Designing a minibinder against acylphosphatase

The site on acylphosphatase considered here posed a mixed chemical problem. An exposed tryptophan sat among arginines and glycine-containing loops, so a binder had to cover a greasy ring while accommodating charges and backbone groups that would otherwise be satisfied by water. All structures and changes in binding described here were computed, and none was measured.

Target sequence: MVCHYLVKGRVQGVGFRWFVHREASAIGLHGWVRNTDDGEVEVVAAGEAEDLAELKEALRKGSRGSRVDAVVEHELVESEGEGLGPFQIEGAW

Starting binder, 64 residues: NEMTMEDFERLFAAFLQEMSELFERLRAQGPAAEKEYREVAEEFRRDLEFMARLRAEIAAREAQ

Computed backbone of the complex, before any changes:
């Protein structure tokens, strides 16, 4: 199962991507996290539905020092999960 | 496709700068922010432990 998440709020510049990386790695998910140009955080994760639900709950809570206003979830087609490696930070620095 | 040591070092430097600024903002709020400061500091330590393990993994992979 592969899901896309868009996390809205005060989520950039507060260590949020590292929080996501740590949580997703501990769950055992594949995928990535990145900052967007619009001040949001984008996540793509692949794994079991129960594990993805655990990630979503972690995203809703957020890191200390962040404020999560919304988590927008979309399921992706399975082909979009092909080639995803162990979870890592990716994209714009 | 995998994170290189160069990528890790850039992300780590950015993280330290961001967290330094967050700690300064919390410190400037004085005693009213003491609980939040402690919670952020505890999470920061967990993040550093995770980053140390990740760095070791990257170093081992690149040595091979």
């Amino acid at each position: 199962m592969v899901c896309h998440y868009l996390v809205k709020g005060r989520v950039q510049g507060v260590g949020f991507r590292w929080f996501v990386h740590r949580e997703a790695s501990a769950i055992g998910l594949h995928g990535w996290v990145r900052n967007t140009d619009d001040g949001e955080v984008e996540v793509v994760a692949a794994g079991e539905a129960e594990d993805l639900a655990e990630l979503k709950e972690a995203l809703r809570k957020g890191s200390r020092g962040s404020r999560v206003d919304a988590v927008v979830e979309h399921e992706l087609v399975e082909s979009e999960g092909e080639g995803l490696g162990p979870f890592q930070i990716e994209g714009a620095w | 496709n995998e994170m290189t040591m160069e990528d890790f070092e850039r992300l780590f430097a950015a993280f330290l700068q961001e967290m330094s600024e967050l700690f300064e903002r919390l410190r400037a709020q004085g005693p009213a922010a003491e609980k939040e400061y402690r919670e952020v500091a505890e999470e920061f330590r967990r993040d550093l432990e995770f980053m140390a393990r990740l760095r070791a993994e990257i170093a081992a992979r690149e040595a091979q």

The binder met the target with two helices and an N-terminal loop. Each mutant was compared with the parent sequence, meaning the best design up to that point, and its replacements were carried forward only where stated.

The first mutant, Glu2Gln, changed a loop residue that only grazed the target's Gln88. It was predicted to improve binding and became the parent sequence. Gln2 made the same marginal contact, so the contacts did not explain the gain.

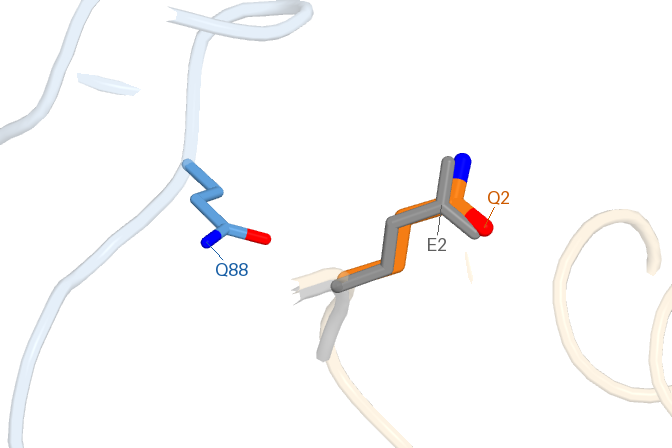
Glu2Gln beside the target's Gln88, with the old side chain in gray, the new one in orange and the target residue in blue. The close-ups each come from a single predicted structure, whose polar contacts are dashed; the description keeps to bonds found in a majority of the models.

Asp47Phe replaced a residue in the second helix that formed a salt bridge with the target's Arg22. This mutant was expected to be a much weaker binder. It could not be placed reliably on the target, plausibly because a bulky ring had taken the place of the arginine's small polar partner.

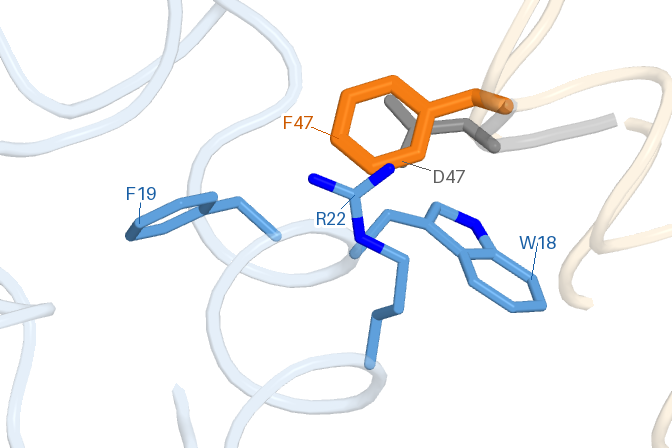
Asp47Phe with the target's Trp18, Phe19 and Arg22.

Asn1Asp, Gln2Ala and Arg10Tyr came together. Asn1 had made a backbone hydrogen bond to the target's Gln88, Gln2 had brushed that residue, and the binder's Arg10, in the first helix, had rested against the target's Trp93. The combination was predicted to impair binding severely. No dependable complex emerged, and the loss could not be assigned to any one replacement.

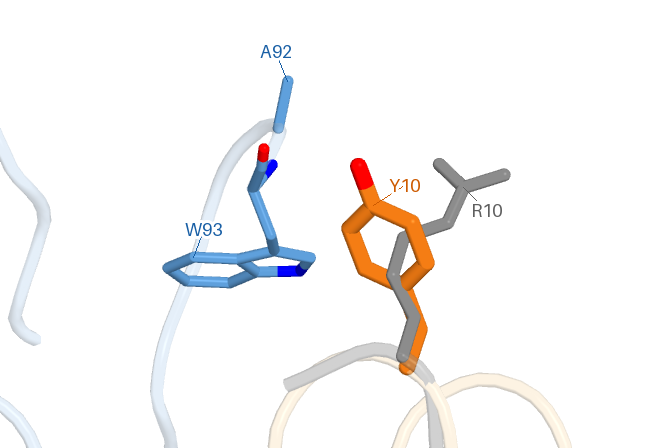
The binder's Arg10Tyr with the target's Ala92 and Trp93.

The next mutant combined Leu11Gln and Gln17Arg in the first helix with Asp47Asn. Leu11 had touched the target's Trp18, Ile89 and Ala92, Gln17 had no lasting contact, and Asp47 had paired with the target's Arg22. A stronger binder was expected, and all three replacements entered the parent sequence. Gln11 still touched Trp18, while the binder's Arg17 found no steady partner. Asn47 hydrogen-bonded to Arg22 and the backbone of the target's Gly15, and also lay against Trp18. An amide can both donate and accept hydrogen bonds, which may have suited this spot better than a carboxylate, although Asp47Asn was never tested alone.

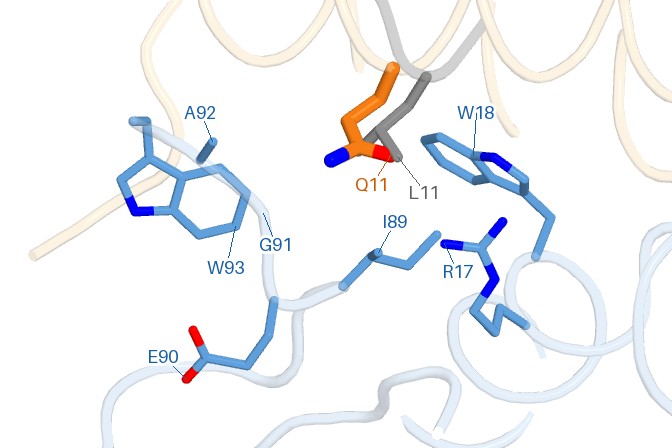
Leu11Gln with the target's Arg17, Trp18 and Ile89 through Trp93.

Met19Ala and Glu43Lys altered one residue in each helix. Met19 had covered the target's Val14, while Glu43 had formed a salt bridge with the target's Arg22, contacted its Ser63 and Arg64, and hydrogen-bonded to the Arg64 backbone. Together they were predicted to impair binding greatly, and no reliable bound structure was obtained. A lysine between arginines was probably repelled, though trimming the methionine could also have contributed.

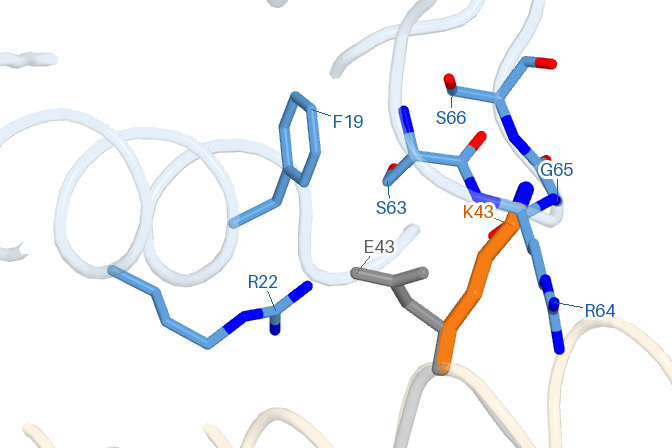
Glu43Lys, laid onto the parent's pose, with the target's Arg22, Ser63 and Arg64.

Met3Ile, Asp7Asn and Asn47Ser followed. In the loop, Met3 had made a backbone hydrogen bond to the target's Gln88. Asp7, in the first helix, had no regular partner, and Asn47 had linked the target's Gly15, Trp18 and Arg22. The result was expected to be a far weaker binder. Ile3 scarcely reached Gln88, Asn7 remained unengaged, and Ser47 kept only the bond to Arg22. These losses apparently outweighed new contacts from the binder's Gln11 and Glu18 to the target's Ile89 and Gly15, respectively. Serine may have been too short to do the asparagine's job.

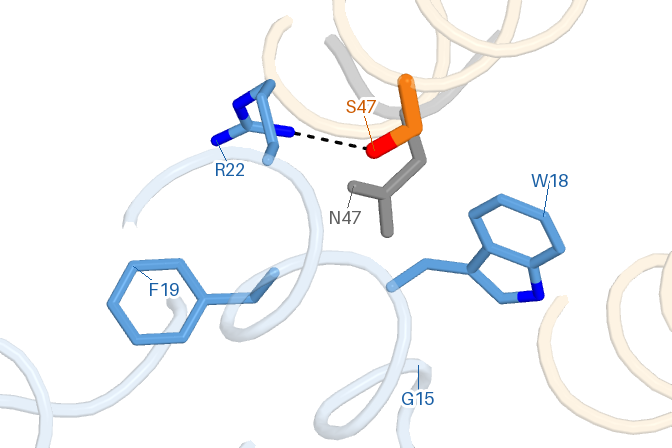
Asn47Ser with the target's Gly15, Trp18, Phe19 and Arg22.

Another mutant carried Asn1Gln, Gln11Asn and Phe50Tyr. Asn1 had bonded to the target's Gln88, Gln11 had touched its Trp18, and Phe50, in the second helix, had lain across its Trp18, His21, Arg22 and Ser25. This set was predicted to impair binding. Yet Gln1 kept the backbone bond, Asn11 added contacts with the target's Ile89 and Ala92, Tyr50 hydrogen-bonded to His21 and Ser25, and the binder's Met3 reached Trp18. The contacts offered no clear explanation, though new hydrogen bonds do not always repay the cost of removing water from polar groups.

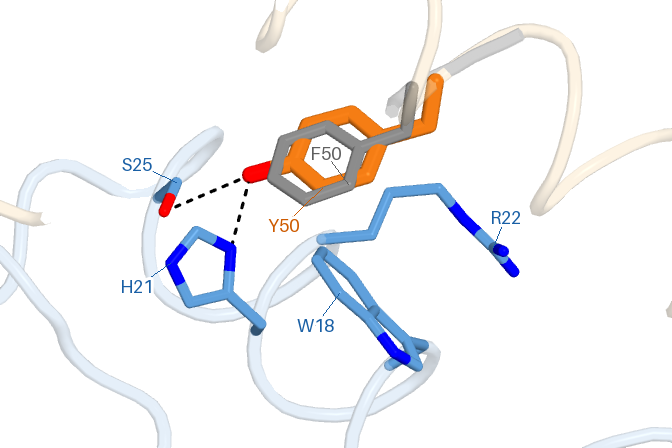
Phe50Tyr with the target's Trp18, His21, Arg22 and Ser25.

Glu43Pro changed only the glutamate that engaged the target's Arg22, Ser63 and Arg64. A much weaker binder was expected, with no trustworthy placement on the target. Proline removed the negative charge and probably also disturbed the helix, since it lacks a backbone amide hydrogen.

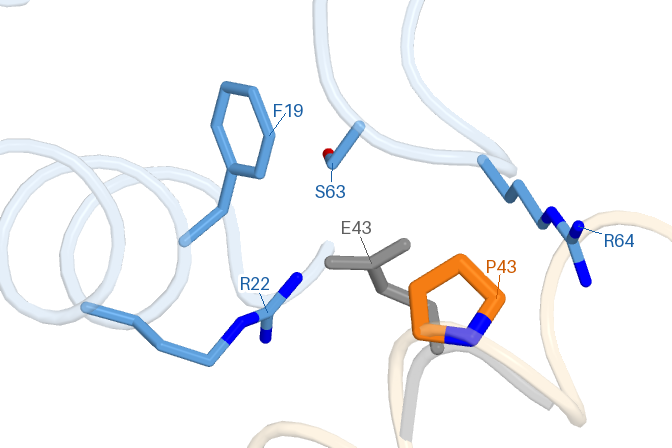
Glu43Pro, laid onto the parent's pose, with the target's Phe19, Arg22, Ser63 and Arg64.

Glu18Asp was paired with Arg46Leu. From the first helix, Glu18 had touched the target's Gly13, bonded to its backbone and formed a salt bridge with the target's Arg17. From the second, Arg46 had held a positive charge near the target's Arg22 and Arg64. The pair was predicted to improve binding, and both joined the parent sequence. Asp18 retained only the packing against Gly13, Leu46 lay against Arg22, and the binder's Glu43 gained a salt bridge with Arg64. Relief of charge repulsion seemed the likeliest reason, but neither replacement was isolated.

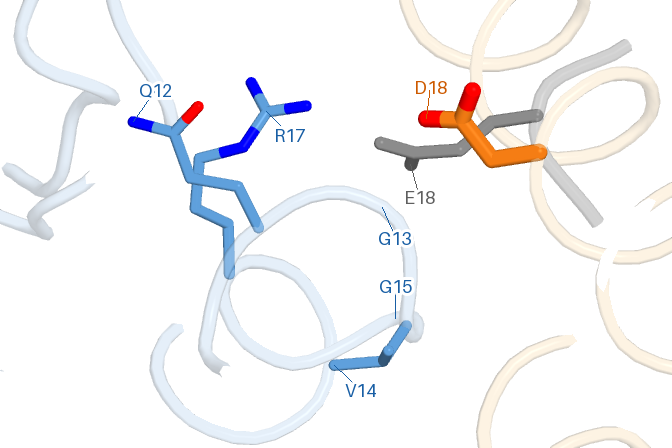
Glu18Asp with the target's Gly13, Val14, Gly15 and Arg17.

Met3Ile was then combined with Phe50Gln, changing the loop residue bonded to the target's Gln88 and the ring that covered its Trp18, His21, Arg22 and Ser25. The two were predicted to impair binding heavily, leaving the bound arrangement uncertain. Loss of the aromatic surface was a reasonable suspect, but Met3Ile had also appeared in an earlier unfavorable mutant and could have shared the blame.

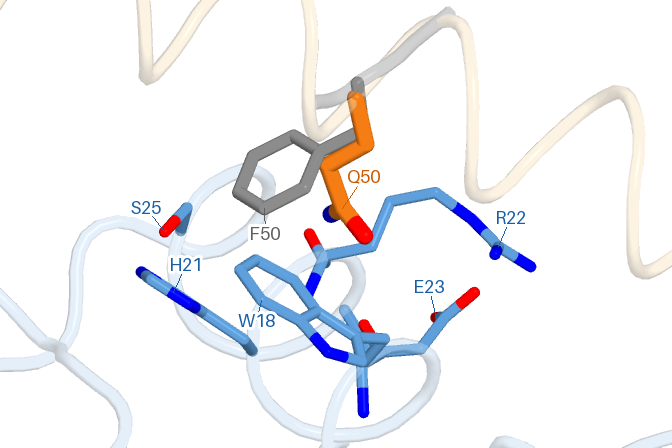
Phe50Gln, laid onto the parent's pose, with the target's Trp18, His21, Arg22 and Ser25.

Gln2Tyr, Leu46Gln and Met51Trp made up the next mutant. Gln2 had skimmed the target's Pro86 and Gln88, Leu46 had leaned on its Arg22, and Met51, in the second helix, had met its Trp18. This was expected to be a far weaker binder, and no convincing complex was found. The large indole may have crowded Trp18, although the other replacements could not be excluded.

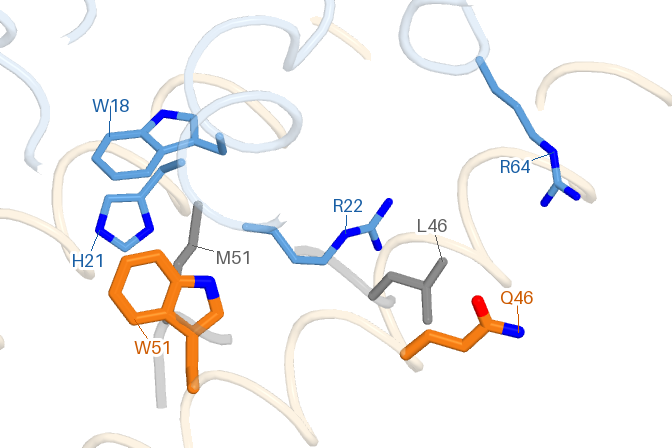
Met51Trp and Leu46Gln with the target's Trp18, His21, Arg22 and Arg64.

Met51Phe changed that same neighbor of the target's Trp18 on its own. It was predicted to impair binding sharply. Phe51 touched the target's Trp18 and His21, but the binder shifted. Despite new contacts around the target's Pro86 to Ile89, the binder's Asn1 and Met3 lost their backbone bonds to Gln88, and its Phe8 left Trp18. A rigid ring apparently could not fit where flexible methionine had.

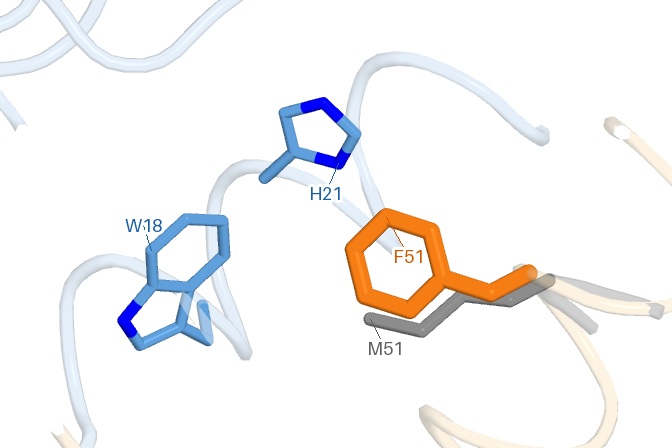
Met51Phe, with the parent laid onto the new pose, beside the target's Trp18 and His21.

Leu46Tyr replaced the leucine resting on the target's Arg22, and the mutant was expected to be a weaker binder. Tyr46 made little contact with Arg22, although the binder's Glu42 gained a salt bridge with the target's Arg64. Leucine probably fitted the hydrocarbon stretch of Arg22 better.

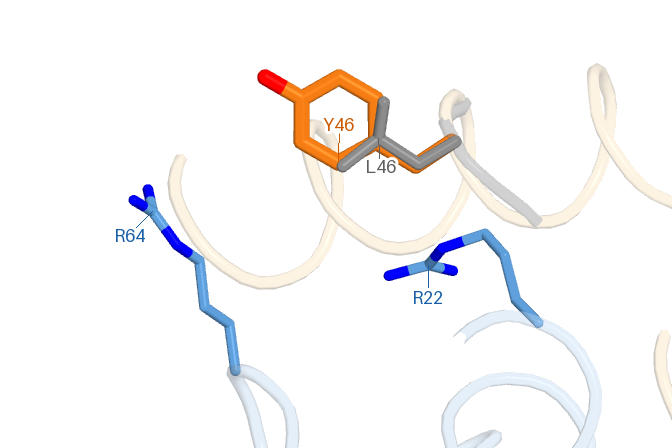
Leu46Tyr with the target's Arg22 and Arg64.

Phe8Tyr added a hydroxyl to a first-helix ring that sat against the target's Trp18. This was predicted to impair binding severely. Tyr8 had no persistent target contact, the loop's bonds to the target's Gln88 disappeared, and Gln11 lost a hydrogen bond to the target's Arg17, while the binder's Asp18 picked up that arginine and Trp18. The hydroxyl may have been hard to accommodate in a snug, nonpolar position.

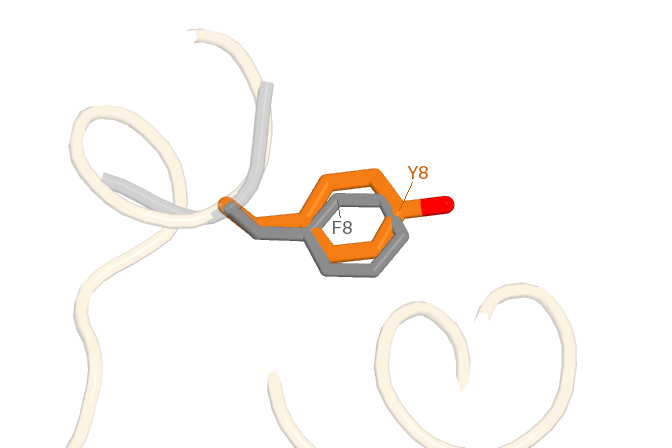
Phe8Tyr, with the parent laid onto the new pose and no target residue near enough to be drawn.

Phe12Ile, Met19Ile and Leu22Val all lay in the first helix. Phe12 had grazed the target's Trp18, while Met19 and Leu22 had covered its Val14. A weaker binder was expected. Ile12 settled against Trp18, but Ile19 and Val22 hardly reached Val14, and Asn47 lost its bond to the target's Gly15. The beta-branched replacements may have lacked reach, and such residues also tend to favor helices less.

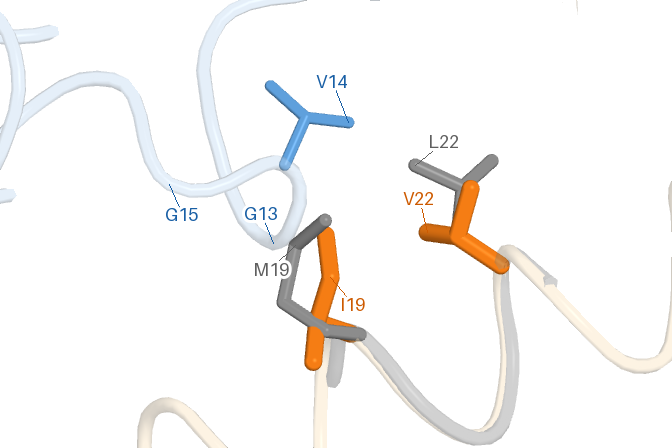
Met19Ile and Leu22Val with the target's Gly13, Val14 and Gly15.

Leu22Thr and Leu46Asp replaced the leucines touching the target's Val14 and Arg22, respectively. The mutant was expected to be a much weaker binder. Thr22 only brushed the target's Gly13 and Val14, and Asp46 formed a salt bridge with its Arg64. The binder moved, gaining some contacts but losing the loop's bonds to the target's Gln88 and the contact of Phe8 with its Trp18. New charge pairing seemingly could not make up for the lost packing.

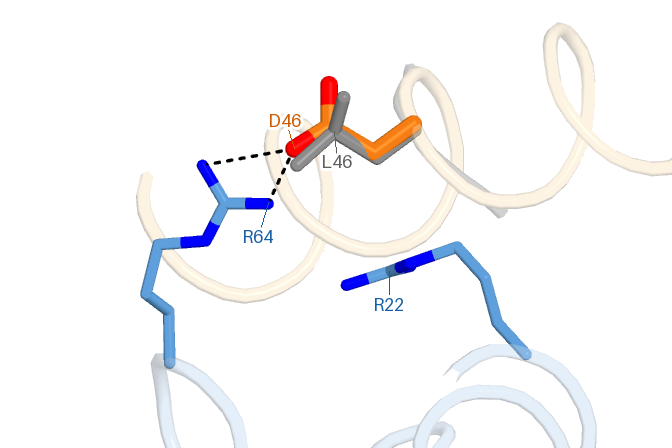
Leu46Asp with the target's Arg22 and Arg64.

Met19Val, Glu43Thr and Asn47Trp were tried together. On the target, Met19 had touched Val14, Glu43 had bridged Arg22 and Arg64, and Asn47 had joined Gly15, Trp18 and Arg22. The set was predicted to impair binding greatly. In a displaced complex, all three new side chains met Trp18, and Trp47 also bonded to the target's His21. The Glu43 salt bridges, the loop's backbone bonds and the Phe8 contact were gone, suggesting that more contact with the tryptophan was no substitute for the original fit.

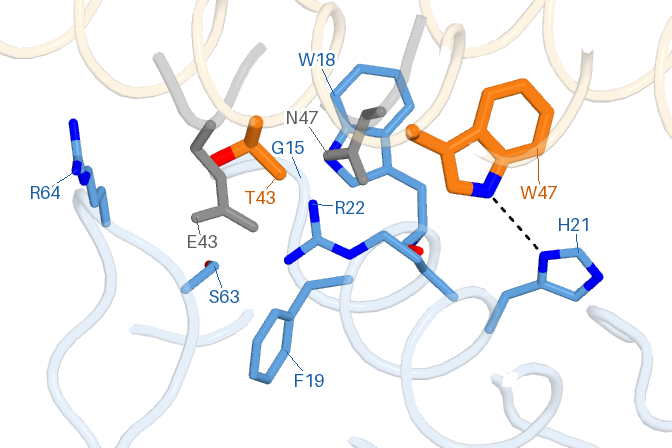
Glu43Thr and Asn47Trp with the target's Trp18, His21, Arg22 and Arg64.

Asn47Tyr changed only the asparagine between the target's Gly15, Trp18 and Arg22. A far weaker binder was expected. Tyr47 touched Trp18 and bonded to the target's His21, but no longer held Gly15 or Arg22, and the binder again shifted, giving up the loop's bonds and the Phe8 contact. Taken with the phenylalanine and tryptophan mutants, this suggested that position 47 had no room for an aromatic ring.

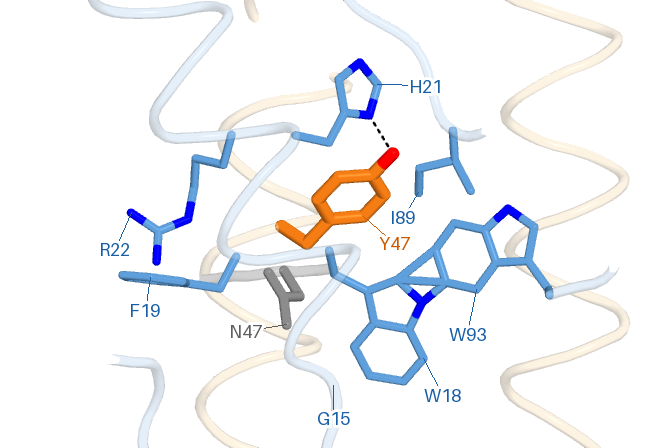
Asn47Tyr with the target's Gly15, Trp18, His21 and Arg22.

The best design overall carried Glu2Gln, Leu11Gln, Gln17Arg, Glu18Asp, Arg46Leu and Asp47Asn. It was expected to be a much stronger binder than the starting design, and its interface was modelled with confidence.

Final sequence: NQMTMEDFERQFAAFLRDMSELFERLRAQGPAAEKEYREVAEEFRLNLEFMARLRAEIAAREAQ

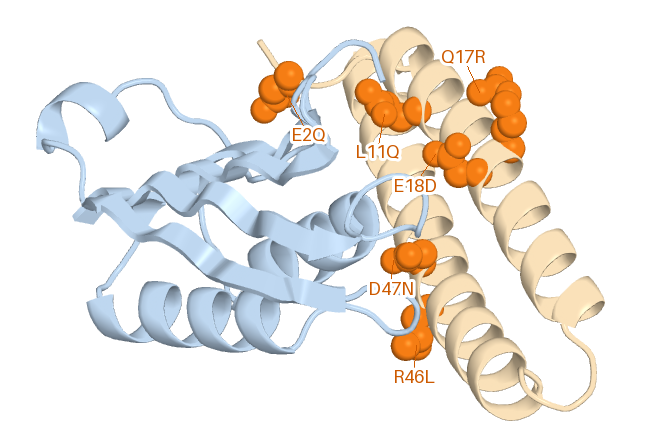
The final complex, with the target in pale blue, the binder in pale orange and the side chains that differ from the start as orange spheres.

The predictions favored a largely nonpolar collar around the target's Trp18, built from the binder's Phe8, Phe15, Phe50, Met51 and Leu54. Gln11 joined it while hydrogen-bonding to the target's Arg17 and Gly91 backbone. Long nonpolar side chains at binder positions 19 and 22 covered the target's Val14, and Asn1 and Met3 made backbone bonds to its Gln88. Facing the target's Arg22 and Arg64, the favored arrangement was glutamate at 43 to pair with both, leucine at 46 to lie along Arg22, and a compact amide at 47 to link Arg22 with the target's Gly15 backbone.

The predictions argued most directly against aromatic rings at binder positions 47 and 51, tyrosine at 8 or 46, and proline at 43. With less certainty, because the replacements came in groups, they also disfavored positive charge at 43 or 46, polar residues at 46 or 50, and shorter side chains at 19 and 22. Extra contacts did not help predicted binding when they came at the cost of the loop's backbone bonds and the hold of Phe8 on the target's tryptophan.